A glutamate on one of the helices of the bacterial energy transducer TonB marks this site, which runs from that helix across to a neighbouring strand. The binder is a nanobody, numbered sequentially along its chain. All structures and binding outcomes here are computed predictions, and none has been measured.

Target sequence: MPPRSDASHLNNPAPAYPALSRRLSEQGQVLLNVYILANGAVGEINLRRSSGYPRLDEAAMAAVQRWRYLPARRGGEPIPFWYVQPIIFALNR

Starting nanobody: EVQLQASGGGLVQAGGSLRLSCAASGRTSSTYAMAWFRQAPGKEREFVTAIWWSSGVTSYTDSVKGRFTISRDNAKNTVYLEMNSLKPEDTAVYYCATGDRSKYRLLFRARSYDYWGQGTQVTVSS

At the start, the binder's CDR2 loop meets the helix: Ser54 and Ser55 hydrogen-bond to that glutamate, target Glu58, while Trp52 lies against Glu58, Met61 and Ala62. The binder's CDR3 loop reaches the strand and target Gln65. This design is the first running best.

## Mutant 1

Per the model, S54K with T58E and L106M probably impairs recognition of the target. No reliable pose emerges, so only the old contacts offer clues. Binder Ser54 hydrogen-bonds to target Glu58, binder Leu106 nestles against target Val42 through Ile45 and Gln65, and binder Thr58 has no lasting contact. A long lysine and a flexible methionine may fit less neatly.

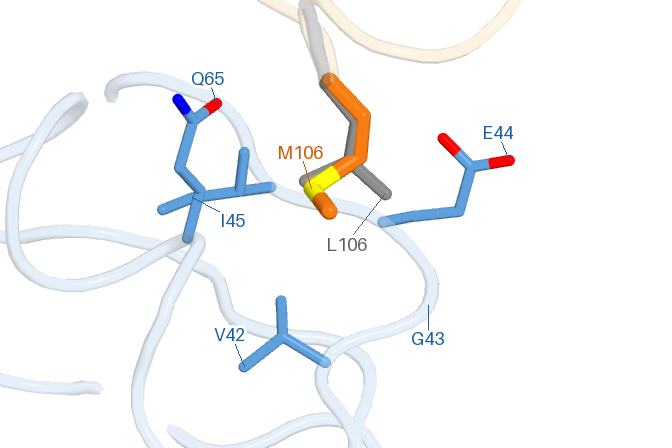
L106M beside target Val42 to Ile45 and Gln65, with the old side chain gray, the new one orange and target residues blue. Each close-up shows one of several predicted models, with close polar atoms joined by dashes; the description keeps to bonds found in a majority of the models.

## Mutant 2

Following Y32W, V57N and Y104I, the binder is expected to bind less tightly. Binder Tyr32 and Val57 only graze the helix, but Tyr104 in CDR3 rests on target Leu47 and Met61. Isoleucine may cover that greasy patch less well than a flat ring, though the mutant has no dependable pose to check.

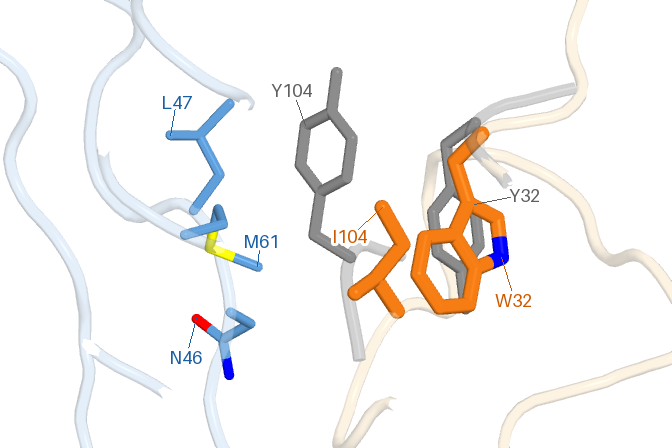
Y104I and Y32W laid onto the earlier design's pose, with target Asn46, Leu47 and Met61.

## Mutant 3

The predicted change in binding for S54D with L107R is a decrease. The model cannot place this mutant with confidence. Aspartate puts a negative charge where binder Ser54 bonds to target Glu58, so repulsion is plausible. Arginine also replaces the leucine that lies against target Gln65, and either swap could be responsible.

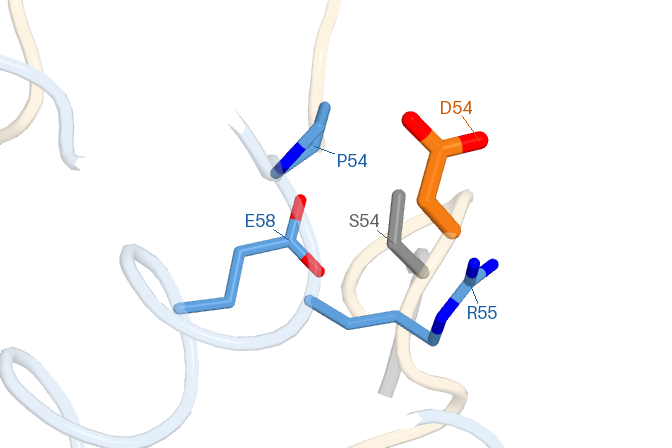
S54D with target Pro54, Arg55 and Glu58.

## Mutant 4

Predicted affinity after Y32I and S55R stands below that of the running best. Binder Tyr32 has little contact to lose, whereas Ser55 sits against target Glu58 and bonds through both backbone and side chain. Arginine offers a complementary charge but may be too long for this spot; the pose is too uncertain to tell.

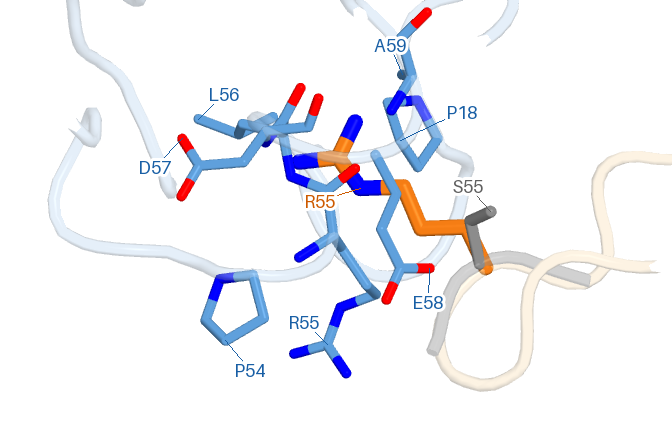
S55R laid onto the earlier design's pose, with target Pro18 and Pro54 to Ala59.

## Mutant 5

Judged against the running best, the Y104N, L106Y and R109Q mutant has a looser modelled hold, with no settled pose. All three swaps disturb CDR3 contacts. Asparagine removes the ring on target Leu47 and Met61, tyrosine adds bulk against the strand, and glutamine lacks the charge that pairs binder Arg109 with target Glu44.

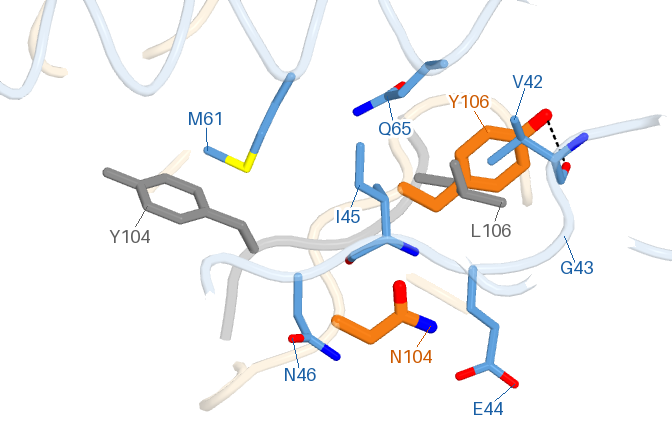
L106Y and Y104N with target Val42 to Asn46, Met61 and Gln65.

## Mutant 6

Per the model, Y32F with S54W and Y104F probably enhances recognition of the target. Binder Trp54 gives up serine's side-chain bond to target Glu58 but keeps the backbone bond and spreads over Pro54, Arg55 and Glu58. Covering this part of the helix plausibly repays the lost bond, though no swap is tested alone.

Binder Phe104 keeps target Met61 but leaves Leu47, and Phe32 still only brushes Glu58. Binder Arg105 gains a salt bridge to target Glu44. All three swaps enter the running best.

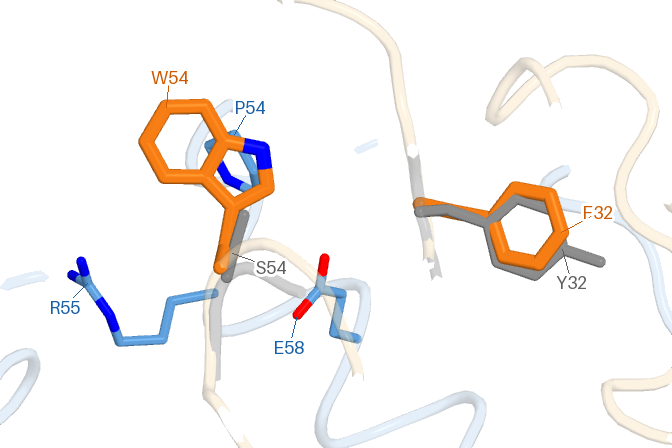
S54W and Y32F with target Pro54, Arg55 and Glu58.

## Mutant 7

Following R101Y and R105K, the binder should, by prediction, bind about as tightly as the running best. In CDR3, Arg101 only skims target Pro54, while Tyr101 settles against Leu47, Glu58 and Met61. Binder Lys105 keeps the backbone hydrogen bond to target Ile45 but loses arginine's packing and salt bridge with Glu44. Gain and loss may cancel, and neither swap is kept.

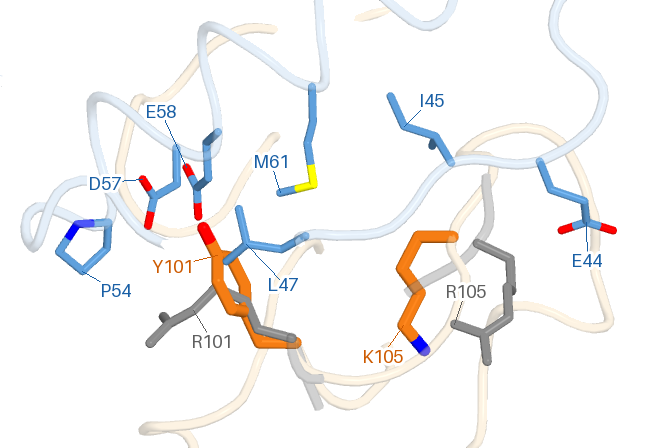
R101Y and R105K with target Glu44, Ile45, Leu47, Glu58 and Met61.

## Mutant 8

For W52Y, W54L and R105K together, the computed binding shows essentially no change. Binder Tyr52 preserves tryptophan's helix contacts and adds a hydrogen bond to target Gln65. Leu54 holds target Pro54 and Glu58 but not Arg55, and Lys105 loses its bonds to the strand. New packing by binder Val57, Phe104 and Leu107 may compensate. The running best stays.

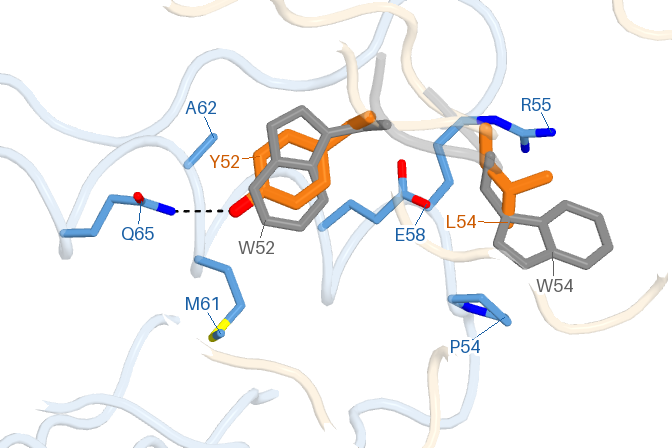
W52Y and W54L with target Pro54, Arg55, Glu58, Met61, Ala62 and Gln65.

## Mutant 9

Predicted affinity after W52K and L106A stands far below that of the running best, and no credible pose remains. Lysine replaces the broad ring covering target Glu58, Met61 and Ala62, while alanine trims the side chain lying along Gly43 to Ile45. Nonpolar packing is probably lost on helix and strand at once.

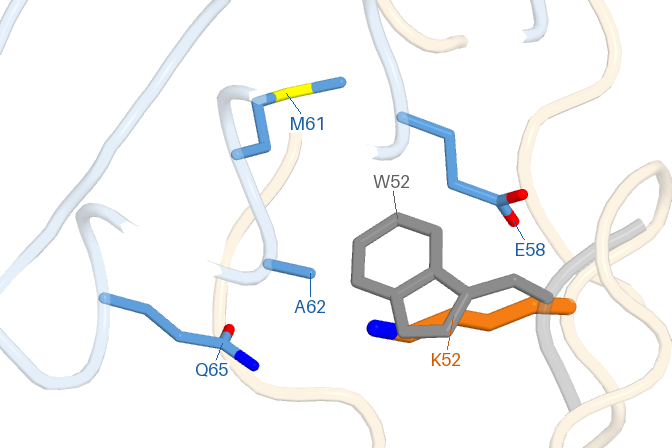
W52K with target Glu58, Met61, Ala62 and Gln65.

## Mutant 10

Against the running best, the W54L and F108M mutant has a firmer predicted hold. Binder Leu54 matches tryptophan's contacts with target Pro54, Arg55 and Glu58, backbone bond included, so a ring seems unnecessary here. Binder position 108 makes no persistent contact before or after, and Leu106 loses target Ile45. The contacts do not explain the gain. Both swaps are carried forward.

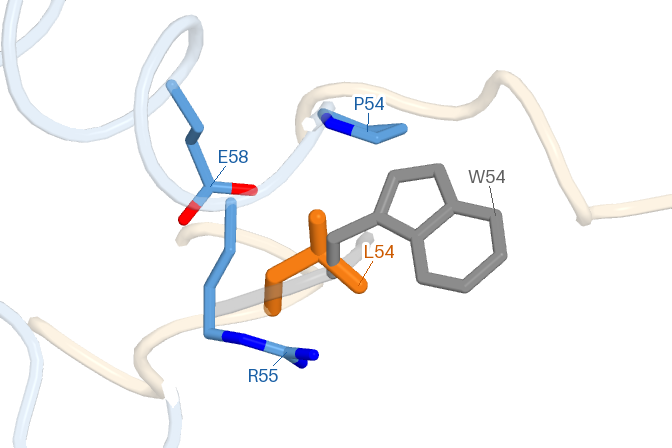
W54L with target Pro54, Arg55 and Glu58.

## Mutant 11

Per the model, W53S with R101Y and K103P probably impairs recognition severely, leaving no trustworthy pose. Binder Arg101 now rests on target Met61, but Trp53 hardly reaches Glu58 and Lys103 has no regular partner. Loop shape may be the issue, since serine removes bulk from CDR2 and proline constrains the CDR3 backbone.

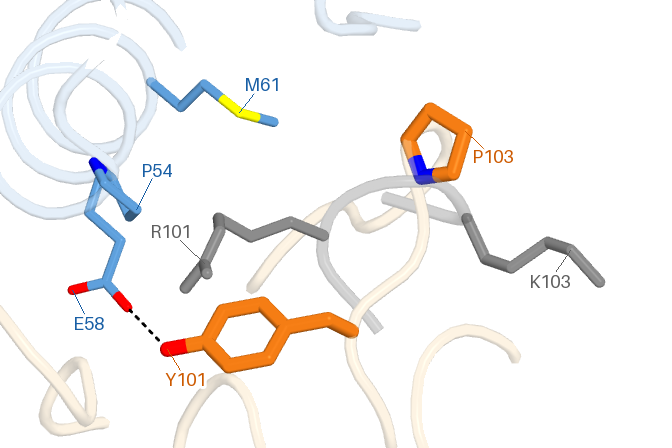
K103P and R101Y with target Pro54, Glu58 and Met61.

## Mutant 12

Following F32Y and L106S, the binder is predicted to bind less tightly. Binder position 32 in CDR1 grazes target Glu58 with either ring. Leu106 lies against target Gly43 and Glu44, whereas the small, polar Ser106 only brushes Gly43 and Gln65. That lost packing is the likelier cause, and gains elsewhere, including a salt bridge from binder Arg109 to target Glu44, do not offset the decline.

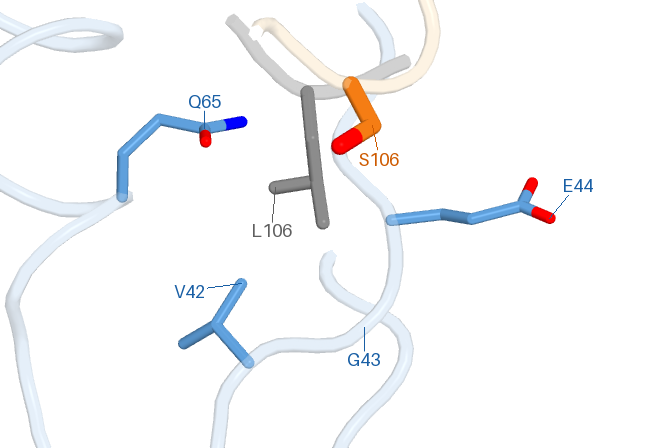
L106S with target Val42, Gly43, Glu44 and Gln65.

## Mutant 13

The modelled change in binding for W52F, R101Y and L106S is a large decrease. Phenylalanine shrinks the ring on the helix, tyrosine replaces the arginine on target Met61, and serine again removes leucine from the strand. Both sides of the site may be weakened, but the model finds no firm pose.

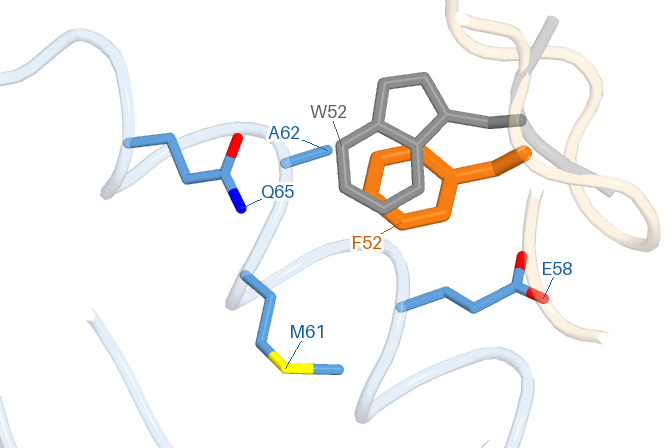
W52F with target Glu58, Met61, Ala62 and Gln65.

## Mutant 14

Computed affinity after W53V, L54P and F104S stands far below that of the running best, with the pose unresolved. Proline has no amide hydrogen and restricts the backbone, which could disrupt binder Leu54's bond to target Glu58. Serine removes the ring on target Ile45 and Met61, and valine shrinks the lightly engaged binder Trp53.

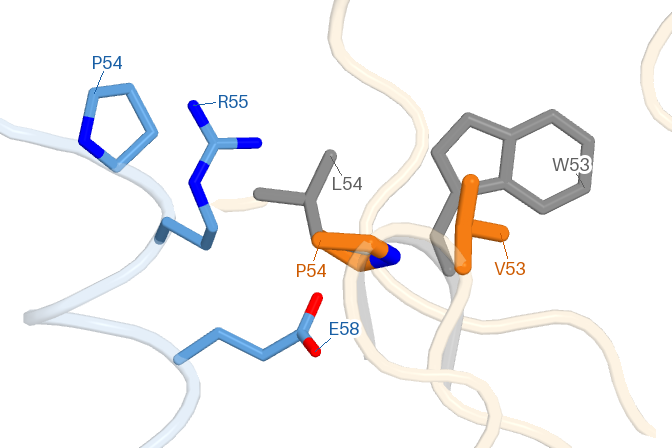
L54P and W53V laid onto the earlier design's pose, with target Pro54, Arg55 and Glu58.

## Mutant 15

Judged against the running best, the W52F and R101Y mutant's predicted hold is looser. Binder Phe52 keeps target Glu58 and Ala62, and Tyr101 moves to Leu47, so both positions let go of Met61. Binder Leu106 picks up target Gln65. Mutant 13 differs only by L106S and fares worse still, which supports keeping that leucine.

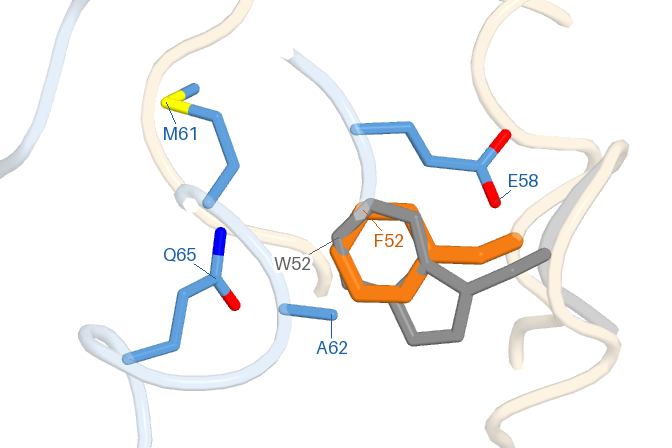
W52F with target Glu58, Met61, Ala62 and Gln65.

## Mutant 16

Per the model, T31I with K103P probably impairs recognition greatly. Neither binder Thr31 in CDR1 nor Lys103 holds the target consistently, and the mutant has no convincing pose, so contacts give no explanation. K103P is shared with mutant 11, suggesting that proline distorts CDR3 just before Phe104, although it is never tested alone.

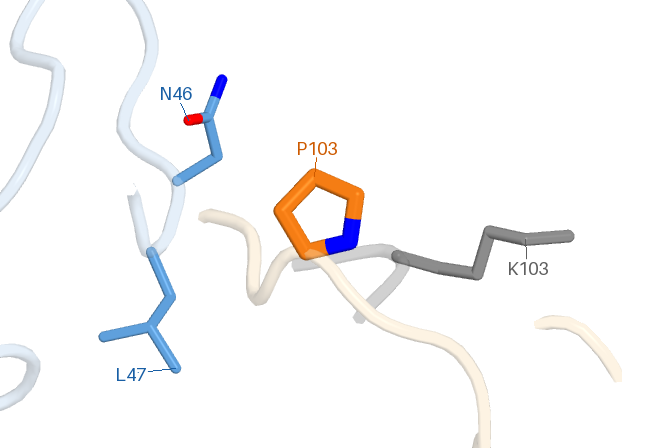
K103P with target Asn46 and Leu47.

## Mutant 17

Following V57G and R105K, the binder is expected to bind more tightly. Binder Lys105 keeps the packing on target Glu44 and the backbone bond to Ile45, and forms a salt bridge to Glu44 that Arg105 lacks in the running best. Binder position 57 stays off the target, though glycine may relax CDR2.

The salt bridge may help, but R105K forms none in mutants 7 and 8, so its value seems to depend on context. Both swaps join the running best.

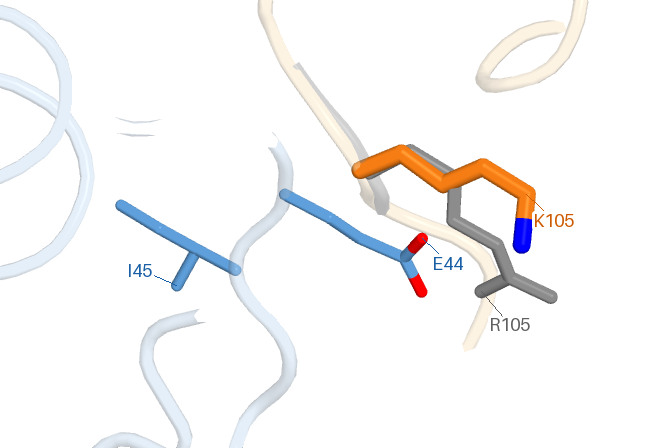
R105K with target Glu44 and Ile45.

## Mutant 18

For W53S, G99Q and R101Y together, the predicted change in binding is a large decrease. Binder Tyr101 leaves target Met61 for Leu47, Pro54 and Asp57, hydrogen-bonding to Ser50 and Asp57. Binder Trp52 also loses Met61, while Phe32 moves onto it and Glu58. Ser53 remains marginal and Gln99 finds no partner. The new contacts may reflect a shifted, less favorable fit.

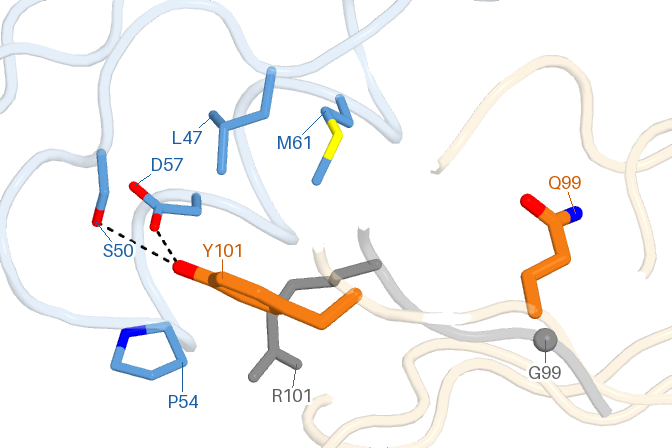
R101Y and G99Q with target Leu47, Ser50, Pro54, Asp57 and Met61.

## Mutant 19

Predicted affinity after W52F and R101Y, now on the background with Gly57 and Lys105, stands far below that of the running best. Here binder Phe52 keeps all of tryptophan's partners, and Tyr101 rests on target Glu58 and Met61 while bonding to the Pro54 backbone. Binder Thr58, Leu106 and Leu107 gain contacts, but Ser55 loses its side-chain bond to target Glu58. That loss may matter, though the contacts hardly explain so large a drop.

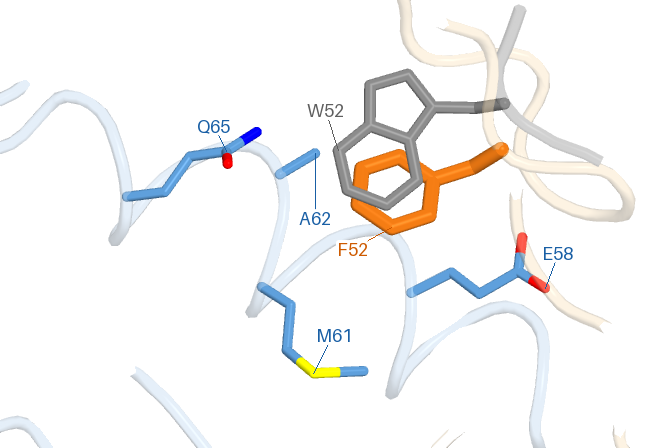
W52F with target Glu58, Met61, Ala62 and Gln65.

## The resulting design

Mutant 17 is the best overall, differing from the start by Y32F, S54L, V57G, Y104F, R105K and F108M. It is predicted to bind far better than the starting nanobody, with moderate confidence in the interface.

Final nanobody: EVQLQASGGGLVQAGGSLRLSCAASGRTSSTFAMAWFRQAPGKEREFVTAIWWLSGGTSYTDSVKGRFTISRDNAKNTVYLEMNSLKPEDTAVYYCATGDRSKFKLLMRARSYDYWGQGTQVTVSS

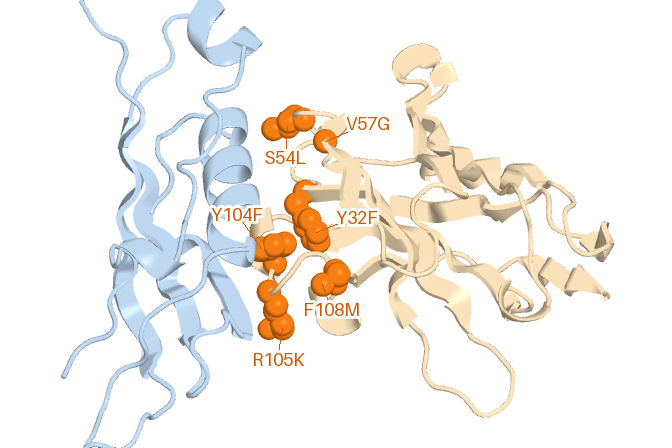
The whole final complex, with the target pale blue, the binder pale orange and side chains that differ from the start as orange spheres.

On the helix, the predictions favor a large aromatic at binder position 52 over target Met61 and Ala62: tryptophan, or possibly tyrosine. Target Glu58 is best served by the small hydroxyl of binder Ser55 and the backbones of positions 54 and 55, with a hydrophobic side chain at 54, preferably leucine, covering target Pro54 and Arg55. Binder Phe104 and Arg101 complete the cover of Met61.

Along the strand, they favor a positive residue at binder position 105, facing target Glu44 and backbone-bonded to Ile45, and leucine at 106 against Gly43 and Glu44. Binder Leu107 and Arg109 add hydrogen bonds to target Gln65 and Gly43.

Because the swaps come in groups, the cautions are inferences. The predictions disfavor mutants with charge at binder positions 52, 54 or 55, proline at 54 or 103, a small residue at 53 or 106, or no ring at 104. Tyrosine at 101 often adds contacts, yet no mutant carrying it improves predicted binding.